The target is a PaaI family thioesterase from Eubacteriales.

Target sequence: MGDALVYLRNRQENGGYNGMHGLHVAAVGEGYAEVLLPASEKILNPLGDVHGGAIYTLCDVAAGTAAASRGRVGVTLSANVNYLRPGRAGEALTAVTKEIKHGRQTAVYEVEVTQGARAIASAVFTMFYVDRELKTLP

Starting binder: SLEEELLRVLSPEEREKGFQILAEELRKAGFSEKTIKQFRSSITSVKRLSLDSAIFIFENTLKRKQ

Backbone model:
């Protein structure tokens, strides 16, 4: 559990586009992830609310991390994100996954994004497994 | 080890004690009670909160302008 968390944290927090957001993988389980996104100045829209693209990235990282926790490399096949309330600056957003299905080639995750008790976004991600192993990637 | 302690999931009692310590540091640094409430809300959102994740939230709170 701890080793998988450290590994997935390094890949997601430091990897390219995802790393630009300042995301933090807080927890990893079997088909489970919690990911944090600080509402820092660099991810706000011109109105001072959290950019919908940053919320999408948070959801994508959460679903991808949950899929990867099963030991396989997953890429996003499709996603639907419903933006329920504006994300507020100054308070971290938290994404929590629920594994709906873990199949041979695909997995489906619900992702709920909150700030405290406030529901910010709700998403469904379909992940497609590629033929790679996480430990063999650089 | 230090790494194992940082990654250990905190009990509710440990979480509350840690919150009080870090909230007092925010008060000493001049942050408002509104900001401290936002900090508490952020750490409450995490179901399996470790110490390192609490510190992550705290450090990002400190980066905010007062």
């Amino acid at each position: 559990m701890g080793d998988a968390l450290v590994y997935l944290r390094n890949r997601q927090e430091n990897g390219g586009y995802n790393g630009m957001h300042g995301l933090h993988v807080a927890a990893v389980g079997e088909g489970y992830a919690e990911v944090l996104l600080p509402a820092s100045e660099k991810i706000l829209n011109p109105l001072g609310d959290v950019h919908g693209g940053a919320i999408y990235t948070l959801c994508d990282v959460a679903a991808g991390t949950a899929a990867a926790s099963r030991g396989r490399v997953g890429v996003t096949l499709s996603a639907n994100v419903n933006y329920l309330r504006p994300g507020r600056a100054g308070e971290a957003l938290t994404a929590v996954t629920k594994e709906i299905k873990h199949g041979r080639q695909t997995a489906v995750y619900e992702v709920e994004v909150t700030q405290g008790a406030r529901a910010i976004a709700s998403a469904v991600f379909t992940m497609f497994y590629v033929d790679r192993e996480l430990k063999t990637l650089p | 080890s230090l790494e194992e302690e940082l990654l250990r999931v905190l009990s509710p009692e440990e979480r509350e004690k840690g919150f009080q310590i870090l909230a007092e540091e925010l008060r000493k640094a001049g942050f408002s009670e509104k900001t401290i409430k936002q900090f508490r809300s952020s750490i409450t959102s995490v179901k399996r909160l470790s110490l390192d994740s609490a510190i992550f939230i705290f450090e990002n709170t400190l980066k905010r302008k007062q």

All structures here were modeled rather than measured, so every effect on binding is a prediction.

## Variant 1

The S45L+K47E+R48N+R64M variant was predicted to associate far less readily than the baseline, here the starting binder, and had no reliable pose. Binder S45 and R64 had hydrogen-bonded to the target backbone at G116 and G90, which leucine and methionine side chains cannot do. Binder R48 had lain against target A27 and Y32.

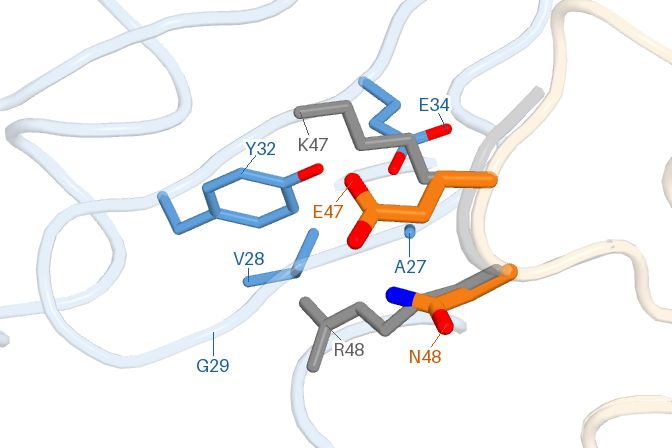
R48N and K47E overlaid on the baseline pose near target A27, Y32 and E34, with old side chains gray, new ones orange and target residues blue. Each close-up shows one of several predicted models, with close polar atoms joined by dashes; the text goes by what most predictions agree on, which may be fewer bonds.

## Variant 2

Q38R+S42T+K47M+R48Q greatly weakened the predicted interaction, leaving the binder's placement uncertain. Binder K47 and R48 had bonded to target E34 through their backbones, which new side chains could in principle preserve. Any loss there more likely involved R48's packing or the positive charge beside E34.

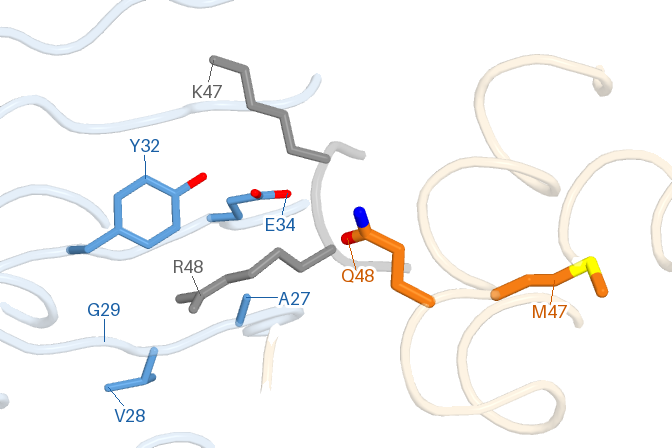
R48Q and K47M overlaid on the baseline pose near target A27, Y32 and E34.

## Variant 3

With Q38T+S41K+S53Q+F56N, predicted affinity fell sharply and no dependable pose emerged. Binder F56 had covered target H24, L36 and P38, a largely nonpolar patch ill suited to asparagine. Binder S41 also gave up the hydroxyl that had bonded to target E91 and G116.

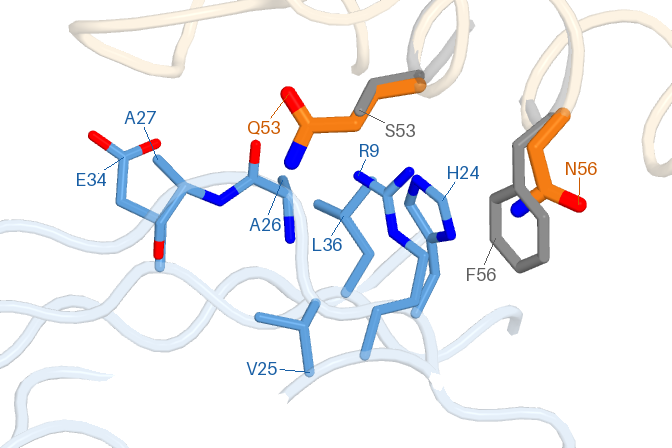
F56N and S53Q overlaid on the baseline pose near target H24, A26 and L36.

## Variant 4

F56N+N60S likely ranked far below the baseline as a binder, again without a settled pose. Both original side chains had rested on target P38, and both replacements were smaller, so I suspect the patch was left poorly covered.

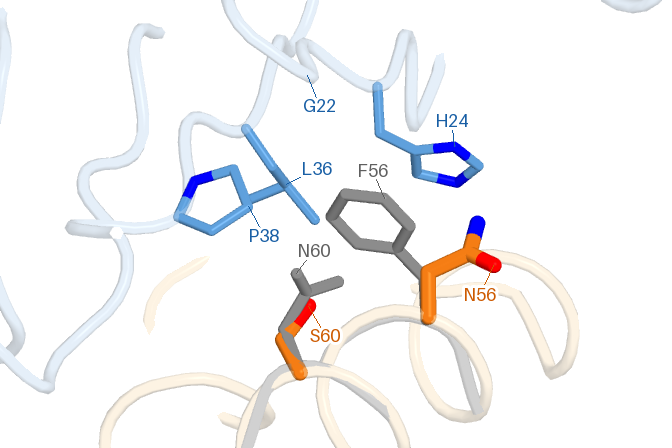
F56N and N60S overlaid on the baseline pose near target H24, L36 and P38.

## Variant 5

The E3V+R48D variant was predicted to associate less readily, and could not be placed with confidence. Binder E3 had only grazed target V6, making R48D the likelier cause: aspartate would reach poorly toward target A27 and Y32 and put negative charge near E34.

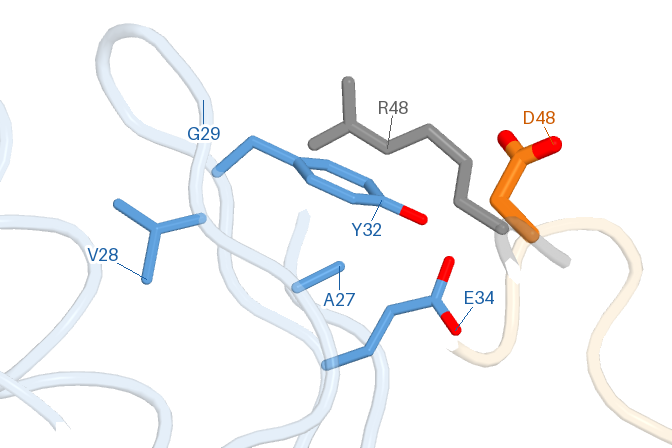
R48D overlaid on the baseline pose near target A27, Y32 and E34.

## Variant 6

D52E+K65F strengthened the predicted interaction and became the baseline. Binder E52 kept the salt bridge to target R9 and bonded to H24, while binder S53 lost its bond to that histidine. Binder T44 and K47 gained packing on target G116 and V96. Position 65 made no steady contact before or after, though its contribution could not be separated.

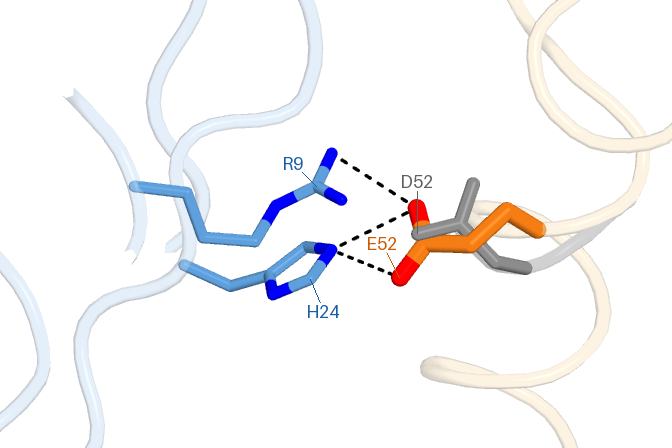
D52E beside target R9 and H24.

## Variant 7

R48E+R64Q lowered predicted affinity steeply and left no trustworthy pose. Binder R48 had packed against target A27, Y32 and E34, where a glutamate might be repelled by E34. Glutamine at binder position 64 may also have been too short to match arginine's contacts with target A39 and G90.

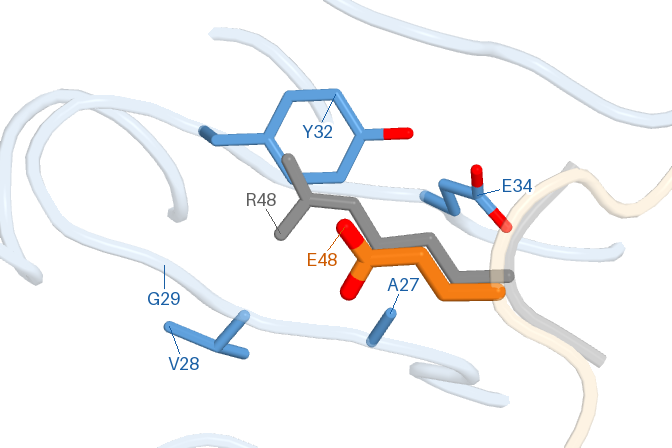
R48E modeled near target A27, Y32 and E34.

## Variant 8

S11T+N60E+R64Y likely ranked above the baseline, and replaced it. Binder Y64 gave up arginine's hydrogen bond to target G90 but spread across A39, S40, E41 and G90, suggesting that broad coverage suited these loops. Binder E60 stayed on target P38 without asparagine's bond to A39, and T11 made no steady contact. Elsewhere, binder F65 settled onto target G90, while binder Q38 and S45 gained bonds to target A89 and T114.

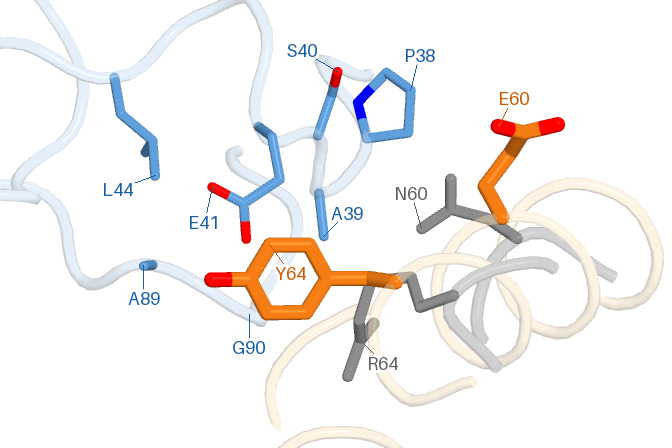
R64Y and N60E beside target P38, A39, S40, E41 and G90.

## Variant 9

The L7N variant was predicted to associate more readily and was carried forward. The binder's leucine had merely brushed target L5 and R9, whereas asparagine packed on L5 and hydrogen-bonded to R9. Binder E3 also came to rest on target V6. This lone change earned the credit, probably because an amide offers arginine a polar partner.

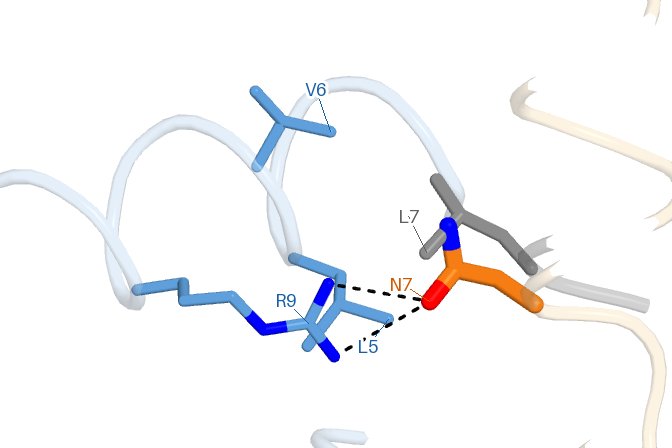
L7N beside target L5, V6 and R9.

## Variant 10

N7H+Q38Y+F65I weakened the predicted interaction severely, and the pose became unreliable. Binder Q38 had bonded to the backbone of target A89 and packed on E91, an arrangement a bulky tyrosine might not fit. The changes also put at risk binder N7's bond to target R9 and binder F65's contact with target G90.

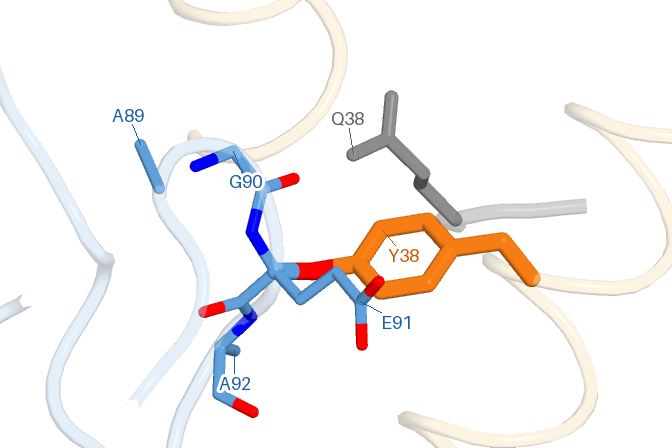
Q38Y modeled near target A89, G90, E91 and A92.

## Variant 11

With S1N+E52D+F56M, predicted affinity dropped markedly, although the contacts did not show why. Binder D52 still engaged target R9 and H24, binder M56 still touched target H24, L36 and P38, and position 1 remained free. Flexible methionine may have covered that patch less well than a flat ring.

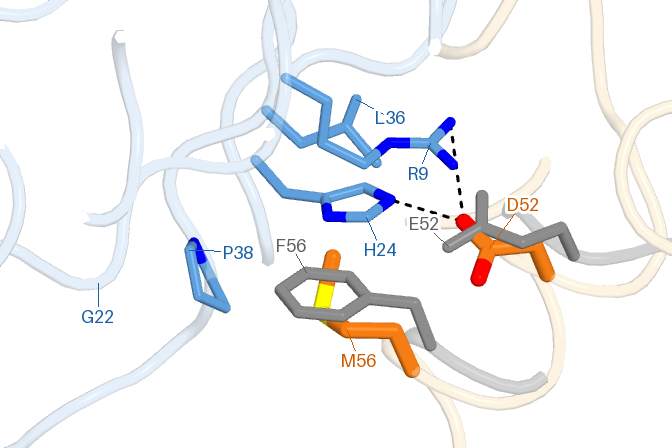
F56M and E52D beside target R9, H24, L36 and P38.

## Variant 12

S41P+R48K+F56Y+E60D likely ranked far below the baseline, with no convincing pose. Proline removed the hydroxyl and backbone NH from binder S41, which had bonded to target E91 and G116, and could have distorted its helix. With so disruptive a change present, the milder ones could not be judged individually.

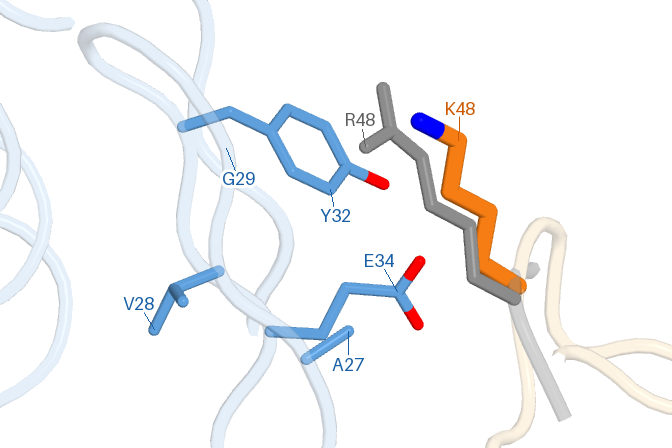
R48K overlaid on the baseline pose near target A27, Y32 and E34.

## Variant 13

The F65L variant was predicted to associate far less readily. Binder F65 had packed on target G90, but leucine made no steady contact. Binder Q38's bond to target A89 and binder E3's packing on target V6 went too. Glycine leaves its backbone exposed, and a flat ring probably lay against it better than a branched side chain could.

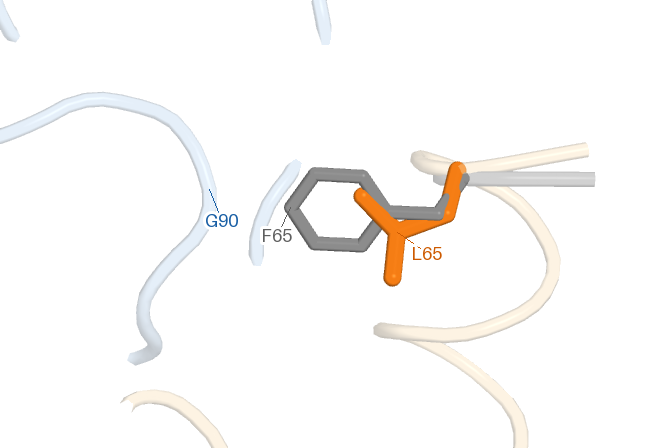
F65L near target G90.

## Variant 14

I43V+Y64Q greatly weakened the predicted interaction and left the pose unresolved. Binder I43 had no steady target contact, so the likelier cause was the loss of Y64's ring from target A39, S40, E41 and G90. An effect of valine on the binder's own fold remained possible.

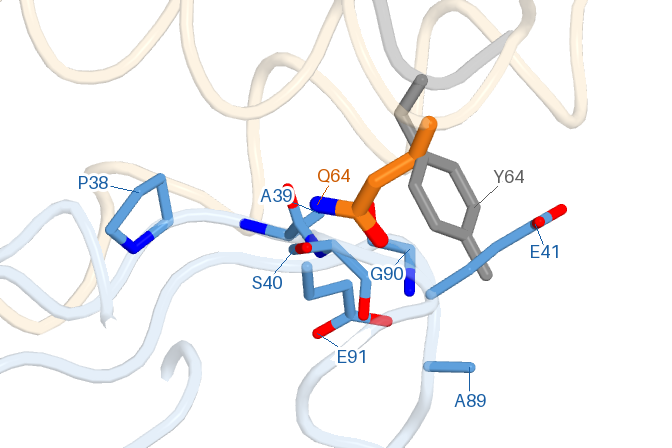
Y64Q overlaid on the baseline pose near target A39, S40, E41 and G90.

## Variant 15

With S45T+S53Y, predicted affinity fell sharply and the binder found no clear placement. Binder S45 had bonded to target T114 and G116, while binder S53 only skimmed target A26. Threonine's extra methyl or tyrosine's ring could have crowded the interface.

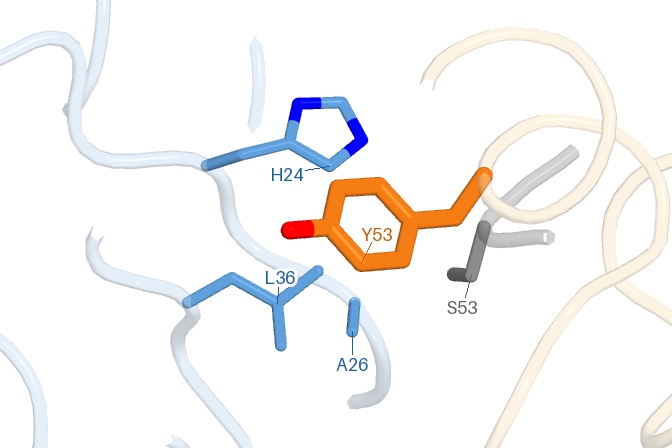
S53Y overlaid on the baseline pose near target H24, A26 and L36.

## Variant 16

L22F+F31L+T44S+I57L likely ranked above the baseline and was kept. Binder L57 packed on target L36 as isoleucine had, S44 made lighter contact with target G116, and S45 lost its bond to the backbone of target T114. Binder positions 22 and 31 had no steady target contact. The contacts did not explain the gain, which may have come from packing within the binder.

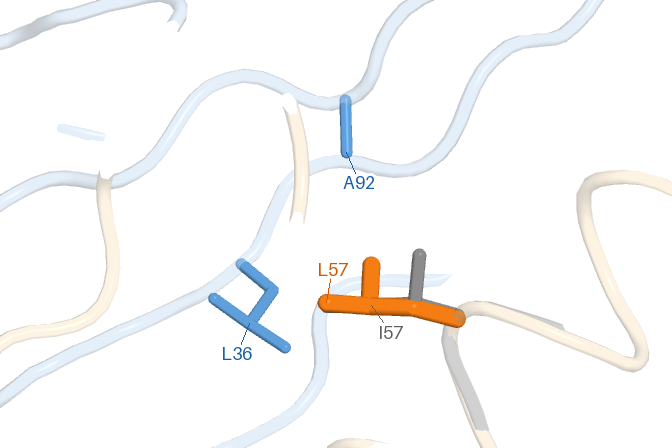
I57L beside target L36 and A92.

## What the predictions favor

The best design was variant 16, predicted to bind far better than the start and modeled with a confident interface. It carried L7N+S11T+L22F+F31L+T44S+D52E+I57L+N60E+R64Y+K65F.

Final binder: SLEEELNRVLTPEEREKGFQIFAEELRKAGLSEKTIKQFRSSISSVKRLSLESAIFLFEETLKYFQ

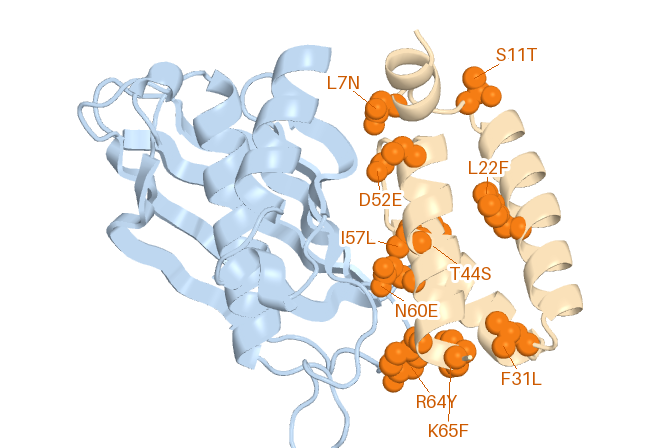
The final complex, with the target pale blue, the binder pale orange and side chains that differ from the start as orange spheres.

The predictions favor aromatic rings on the binder's last helix: F56 over target H24, L36 and P38, Y64 along target A39 to E41, and F65 against target G90. Beside them, binder L57 and E60 cover target L36 and P38. Target R9 favors polar partners, an amide at binder position 7 and a carboxylate at 52. Binder Q38 and the small serines at 41, 42 and 45 supply hydrogen bonds to the target's A89 to A92 loop and to T114 and G116. Binder K47 and R48 hold target E34 through their backbones, with the arginine lying across A27 and Y32.

The predictions argue against giving up those rings, replacing R48, or putting bulkier residues or proline at the small serines. Only the preferences for N7 and F65 were isolated by single changes, and the rest are inferences from combined changes and modeled contacts.